The target is UPF0102 protein Dvul_2148 from Nitratidesulfovibrio vulgaris: MVDARHATGQHGEDEAAALLQRTGHRIIARNWRHGGLELDIICETGDTIVFVEVKTRAAHGLTSPTDALTHQKRHRLIRAARAWLAAADAWDRACRFDLVCVTQRGATCTLEHITDAFDLTETLGGGDTSWQPW

The starting design is an 88-residue minibinder: MRRPEQRYTFYLIVPDPDTGREVLLEIRVRENRRTGELEVAHRDVDTGEVLVMPADEFAERYDVEYSEEDFVRIADGFERVRIENLRR

A model of the two together, with the target as the first chain:
């Protein structure tokens, strides 16, 4: 019981972390928590810090991964990222948010990686500038 | 205004049919314009090896539970992201 449930939930996050490592990312932290804020995976690639939200699903058929992120969730992730940047004294780093959706379908594990999953124009305004959380 | 680049990359973790070991495959699905058949291109992430084969052959080789409809949805996902990244 625990191994099957643990394998589904923990397996998905473990698979996402392994994917990121095997695709040129270095894991900085997992399951980071600060004052009720949470970040699933924090990693880096090149000069960019990447905050990764992991969604694990047991599903039949494929759905759009971006449907999993509400405006409320996006705002919480931005707040969490700001908290981490402050704690890490990393405000001058370029940042982005990614989504990894992990779907177990029989013996097959599917991972969908969406880079730069948030459209930030609604909250941060336009322009091609250094990352600014507001 | 140009939107930020967004990539949608599809991966499968499956047993290698020859060795039984777990492999991580980056896959892309396209329609062969000459025949109309769906083809799956897949790259072993660790070795870099790339193979292209019809979708039904891919499903048999790796014993995956994807239907033709599932492969169409993967192909559509690439198209949506590509259009969003290039629309001006």
């Amino acid at each position: 019981m625990v191994d099957a449930r643990h394998a589904t939930g923990q397996h998905g996050e473990d698979e996402a972390a392994a994917l990121l490592q095997r695709t040129g990312h270095r894991i900085i932290a997992r399951n980071w928590r600060h004052g009720g804020l949470e970040l699933d995976i924090i990693c880096e690639t090149g000069d960019t810090i990447v905050f990764v939200e992991v969604k694990t699903r047991a599903a039949h058929g494929l759905t759009s991964p971006t449907d999993a992120l509400t405006h409320q969730k996006r705002h919480r992730l931005i707040r969490a990222a700001r908290a981490w940047l402050a704690a890490a004294d990393a405000w001058d780093r370029a940042c982005r948010f990614d989504l990894v959706c992990v779907t177990q379908r029989g013996a097959t594990c599917t991972l969908e990686h969406i880079t730069d999953a948030f459209d930030l124009t609604e909250t941060l305004g336009g322009g091609d500038t250094s990352w600014q959380p507001w | 205004m140009r939107r930020p680049e967004q990539r949608y990359t599809f991966y499968l973790i499956v047993p290698d049919p020859d060795t039984g070991r777990e492999v991580l495959l980056e896959i892309r699905v396209r329609e062969n314009r000459r025949t109309g058949e769906l083809e799956v291109a897949h790259r072993d992430v660790d070795t870099g090896e790339v193979l292209v084969m019809p979708a039904d052959e891919f499903a048999e080789r790796y014993d995956v539970e994807y239907s033709e409809e599932d492969f169409v949805r993967i192909a559509d996902g690439f198209e949506r992201v590509r259009i969003e990244n290039l629309r001006r």

The site centres on a target strand. The binder's first strand and the loop before it run alongside, making backbone hydrogen bonds with target Cys109, Leu111, His113 and Thr115. Binder side chains also reach a target helix bearing Leu19, Arg22 and Thr23, as well as target Leu62, Pro65 and Arg105. All structures and outcomes here are computed predictions, untested by experiment.

Each candidate makes one or more swaps in the template, the best design so far.

Does R7T weaken predicted binding to the target?

Result: No, predicted binding is far stronger, and this candidate becomes the template. Binder Thr7 keeps the loop's backbone bonds to target Thr115 and replaces arginine's packing there with a side-chain hydrogen bond. Binder Arg3 also gains a salt bridge to target Asp116, so the benefit may extend beyond the new hydroxyl to the surrounding loop.

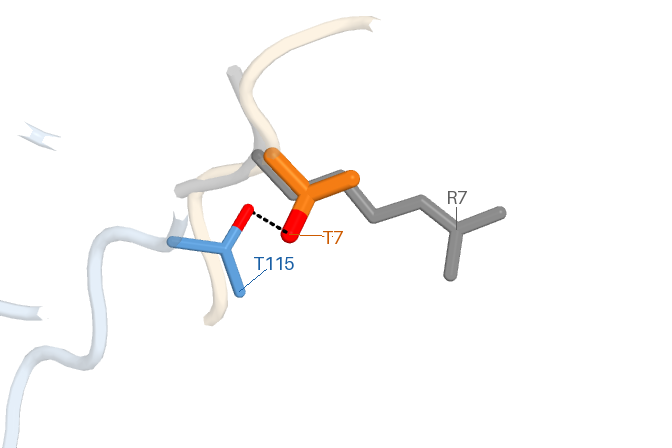
R7T beside target Thr115, with the old side chain gray, the new one orange and the target blue. Only one of the repeated predictions is pictured each time, with dashes for its possible hydrogen bonds; some don't hold up in repeat predictions, and the text doesn't count them.

Is D46I/R73V expected to make a better or a worse binder?

Result: A far worse one in the prediction, so the template stays. Binder Ile46 touches target Arg22 but cannot keep aspartate's salt bridge. Binder Val73 gives up arginine's packing on target Leu62 and only grazes Glu112, which loses its hydrogen bond from binder Tyr8. Either swap could be responsible.

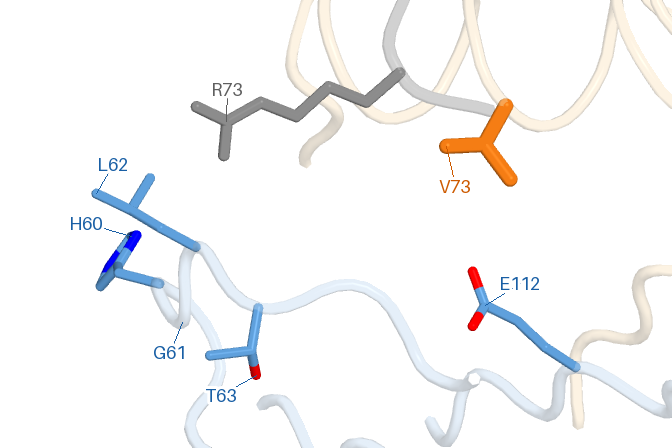
R73V near target Leu62 and Glu112.

How does T7R/Y11M/E65D affect the computed favourability of binding?

Result: It goes down, and the swaps are dropped. Binder Met11 still meets target Leu19 but loses the ring's packing on Thr23 and Leu111. Binder Arg7 gives up threonine's side-chain hydrogen bond and approaches the like-charged target Arg96, while binder Asp65 keeps the backbone bond to target Arg105. The first two swaps seem the likelier causes, though neither is isolated here.

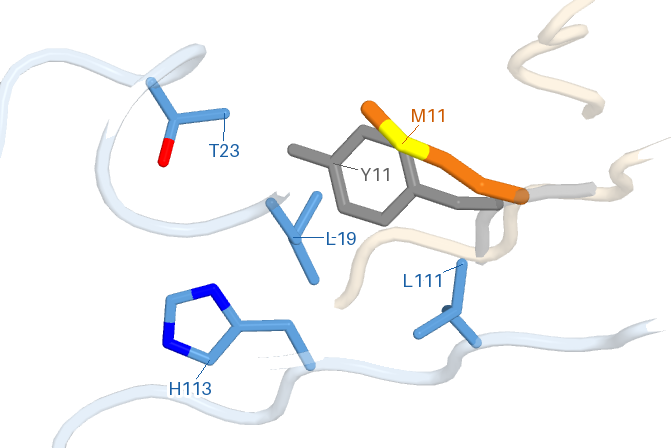
Y11M among target Leu19, Thr23, Leu111 and His113.

Is the binder predicted to be weaker with D46E/G77Q?

Result: No, it is predicted to be slightly stronger, and both swaps enter the template. Binder Glu46 preserves the salt bridge to target Arg22 with a longer side chain. In the binder's second helix, Gln77 rests against target Pro65, where glycine had no lasting contact. That added packing may account for the small gain.

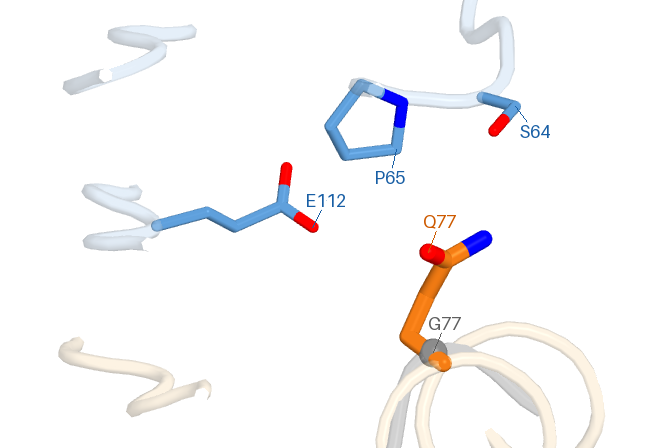
G77Q near target Ser64, Pro65 and Glu112.

Does L51E make a better or a worse binder in the prediction?

Result: Neither; it stays comparable and is not kept. Position 51, on the binder's fourth strand, makes no sustained target contact as leucine or glutamate, which probably explains why the new charge matters little.

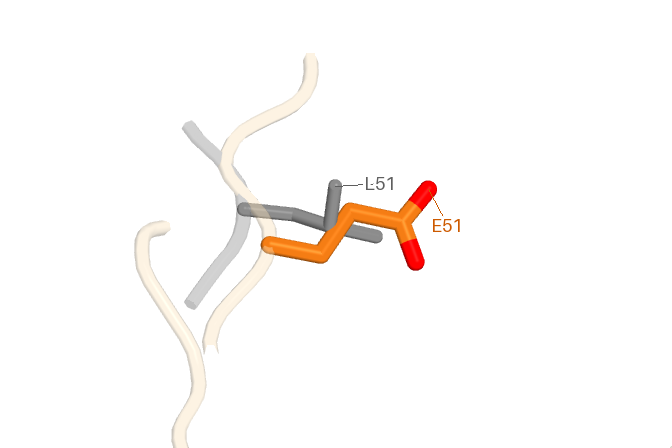
L51E, with no target residue close enough to draw.

What happens to the modelled favourability of binding with R80H?

Result: It is essentially unaffected, and the template stands. Binder Arg80, in the second helix, hydrogen-bonds to target Ser64, whereas the shorter histidine finds no stable partner. The bond appears dispensable, although a new salt bridge from binder Arg3 to target Glu122 may compensate.

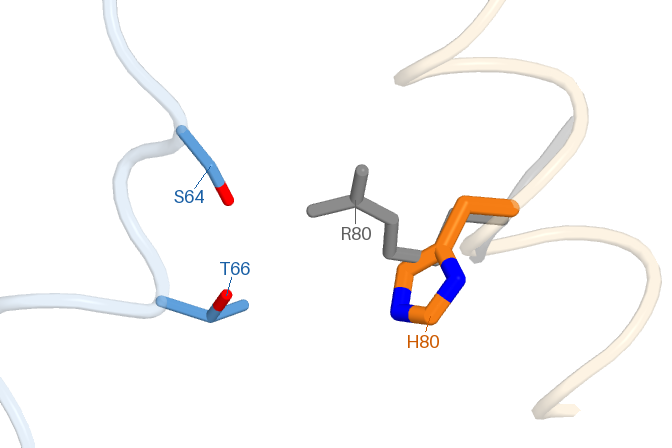
R80H near target Ser64 and Thr66.

Would Q6R/T7R/Y66F be expected to weaken binding?

Result: No, modelled binding is slightly stronger, and all three swaps carry forward. Binder Arg6 keeps glutamine's contacts with target Ile114 and Asp116, and also packs against Ala117 and bonds to its backbone. Binder Phe66 still lies against target Arg105, trading tyrosine's hydrogen bond to Thr110 for packing. These changes may offset the return to Arg7, which keeps the backbone bonds to target Thr115 but lacks threonine's hydroxyl.

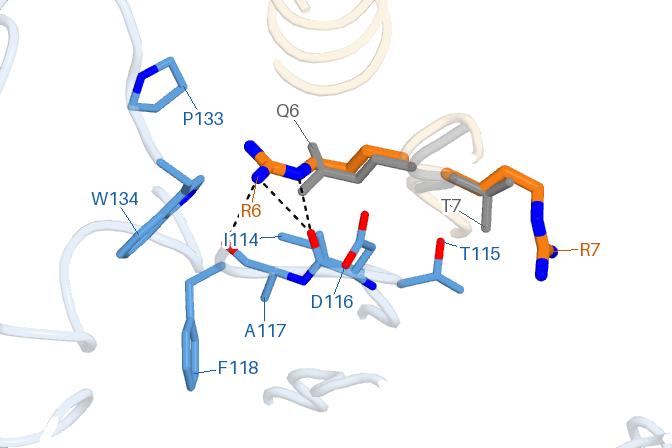
Q6R/T7R beside target Ile114 through Phe118.

For predicted binding, is R6Q/Y11F better or worse?

Result: Neither; it is about level with the template, which stays. Binder Gln6 lets go of target Ala117, while binder Phe11 retains tyrosine's contacts with target Leu19, Thr23 and Leu111. Given methionine's poorer coverage, this suggests that the largely hydrophobic patch suits an aromatic ring, with or without a hydroxyl.

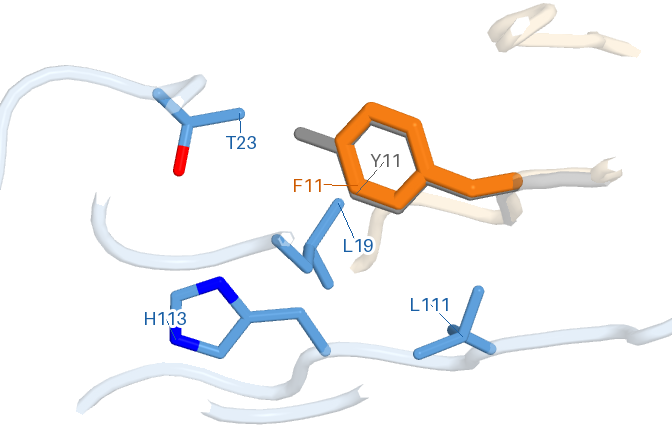
Y11F among target Leu19, Thr23, Leu111 and His113.

How does the predicted favourability of binding respond to R3N/F66D/R87Y?

Result: It falls, and the candidate is set aside. Binder Asn3 loses arginine's salt bridge to target Asp119. Binder Asp66, despite its complementary charge, hardly reaches target Arg105 and leaves Thr110 altogether. Binder position 87 has no regular target contact before or after, so the two loop swaps are the more plausible causes.

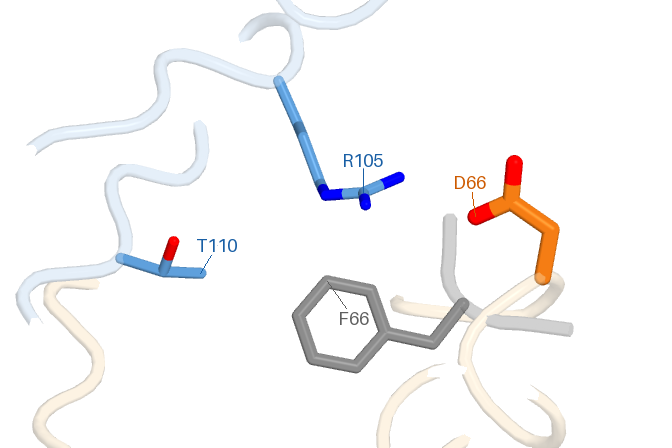
F66D near target Arg105 and Thr110.

Does V64Y/E65Y/R87A give a weaker binder as modelled?

Result: Yes, predicted binding is far weaker, and the template is retained. Binder Tyr64 actually adds contact across target Arg105, Thr108 and Thr110, binder Tyr65 keeps the backbone bond to Arg105, and Ala87 stays off the interface. These local contacts do not explain the drop. Elsewhere, binder Tyr8 loses target Glu112 and binder Phe10 loses target Leu62, so the bulkier loop may disturb the fit of the first strand.

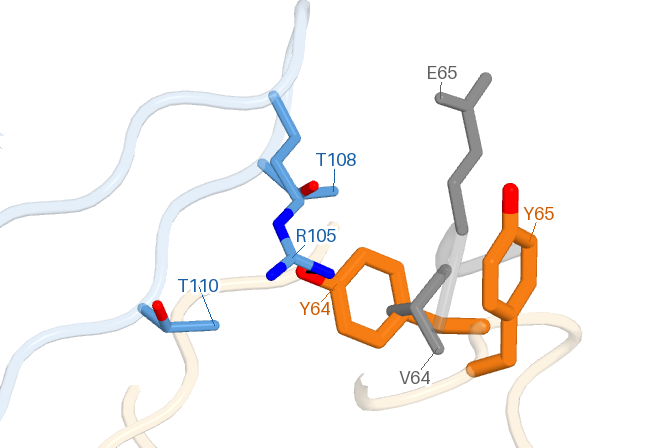
V64Y/E65Y near target Arg105, Thr108 and Thr110.

Does R6Y improve or worsen computed binding?

Result: It worsens it, so Arg6 remains. Binder Tyr6 still touches target Ile114 but loses the packing on Ala117 and the hydrogen bonds to the Asp116 and Ala117 backbone. A rigid ring probably cannot place a donor against this target loop as flexible arginine or glutamine can.

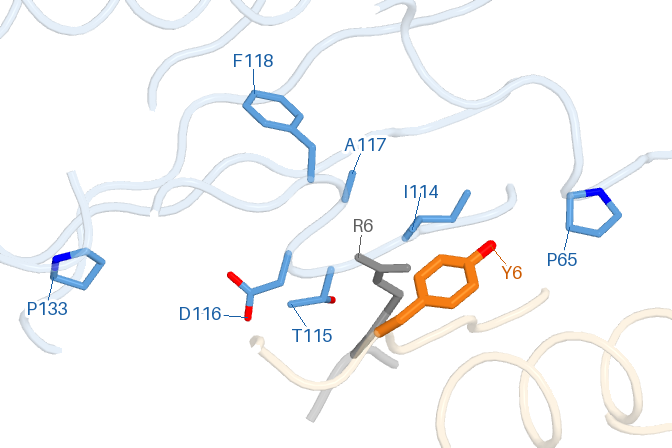
R6Y near target Ile114, Asp116 and Ala117.

How is the expected favourability of binding affected by R6Q/F66L/Q77G?

Result: It drops sharply, and none of the swaps is kept. Binder Gln6 holds the bonds to the target backbone this time, but Leu66 loses target Thr110 and Gly77 loses target Pro65. Binder Tyr8 also parts from target Glu112. Reduced packing at positions 66 and 77 may unsettle the interface, though their effects cannot be separated.

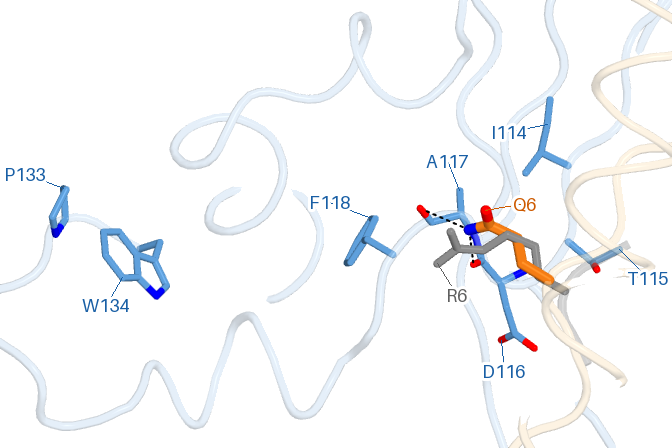
R6Q beside target Ile114 through Phe118.

Is weaker binding predicted for V14N/Q77N?

Result: Not weaker, just about equivalent, leaving the template unchanged. Binder Asn14, on the first strand, keeps contact with target Thr108 and adds a hydrogen bond. Binder Asn77 stays against target Pro65 and bonds to the Leu62 backbone. The new bonds may only repay the cost of shedding water, or balance packing lost at binder Phe10, Leu12 and Ile13.

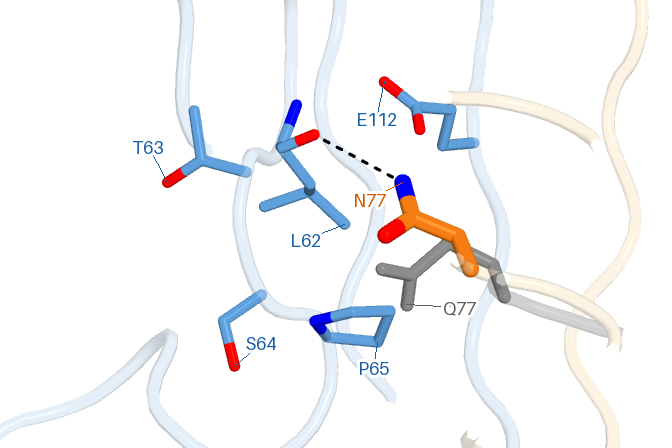
Q77N near target Leu62 through Pro65.

Does R6Q/F10L turn this into a better or a worse predicted binder?

Result: Neither; it remains comparable, and the template holds. Binder Gln6 loses target Ala117, and binder Leu10 touches target Glu112 without reaching Leu62 or Thr110. Binder Phe66 and Gln77 lose their packing too. The contacts do not readily explain this tolerance, though new bonds from binder Arg3 to the target backbone may help.

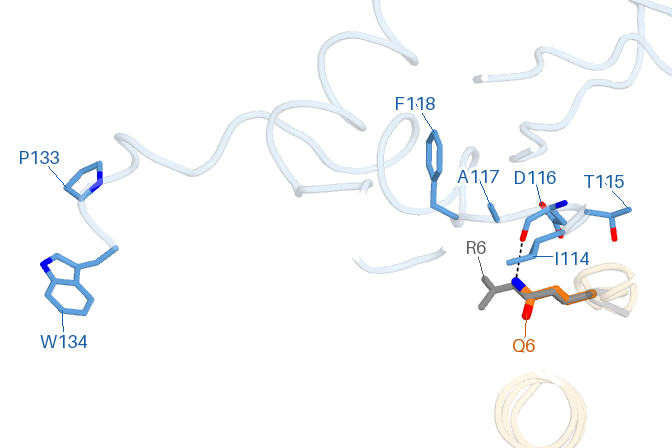
R6Q near target Ile114, Asp116 and Ala117.

The best design overall is the template formed by Q6R/T7R/Y66F: MRRPERRYTFYLIVPDPDTGREVLLEIRVRENRRTGELEVAHRDVETGEVLVMPADEFAERYDVEFSEEDFVRIADQFERVRIENLRR

It differs from the start by Q6R/D46E/Y66F/G77Q, position 7 having returned to arginine. It is predicted to bind far better than the starting design, and its interface is modelled with confidence.

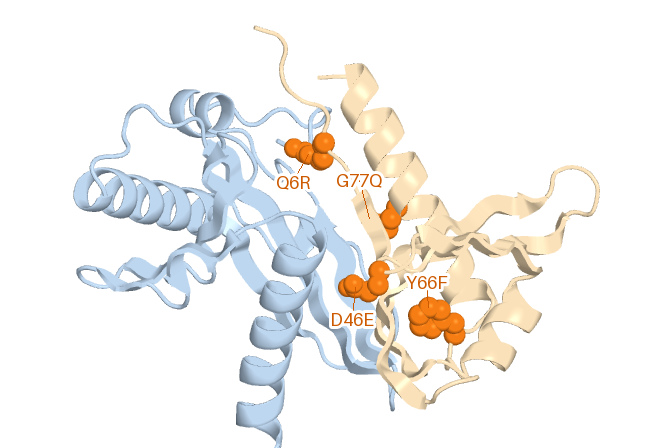
The final complex, with the target pale blue, the binder pale orange and side chains that differ from the start as orange spheres.

The predictions favour a binder that pairs its backbone with the target through positions 7, 9, 11 and 13. Along that stretch, they favour an aromatic ring at 11 over target Leu19, Thr23 and Leu111, and Tyr8 hydrogen-bonded to target Glu112. That bond disappears in every candidate with a large decline, although Tyr8 itself is never swapped. Position 6 suits a flexible hydrogen-bond donor, arginine or glutamine, rather than tyrosine. Threonine at 7 helps greatly as a single swap, though the best design does without it.

Around the strand, the favoured binder has an acid at 46 facing target Arg22, an aromatic ring at 66 against target Arg105 and Thr110, and an amide at 77 reaching target Pro65. It also keeps Arg73 on target Leu62 and Arg3 near target Asp119. These preferences are less certain because they come from combined swaps. Binder positions 10, 14, 51 and 80 tolerate the replacements tried. The predictions argue against combinations that remove salt bridges along with packing, shrink both 66 and 77, or load 64 and 65 with bulky rings, even when those rings add contacts.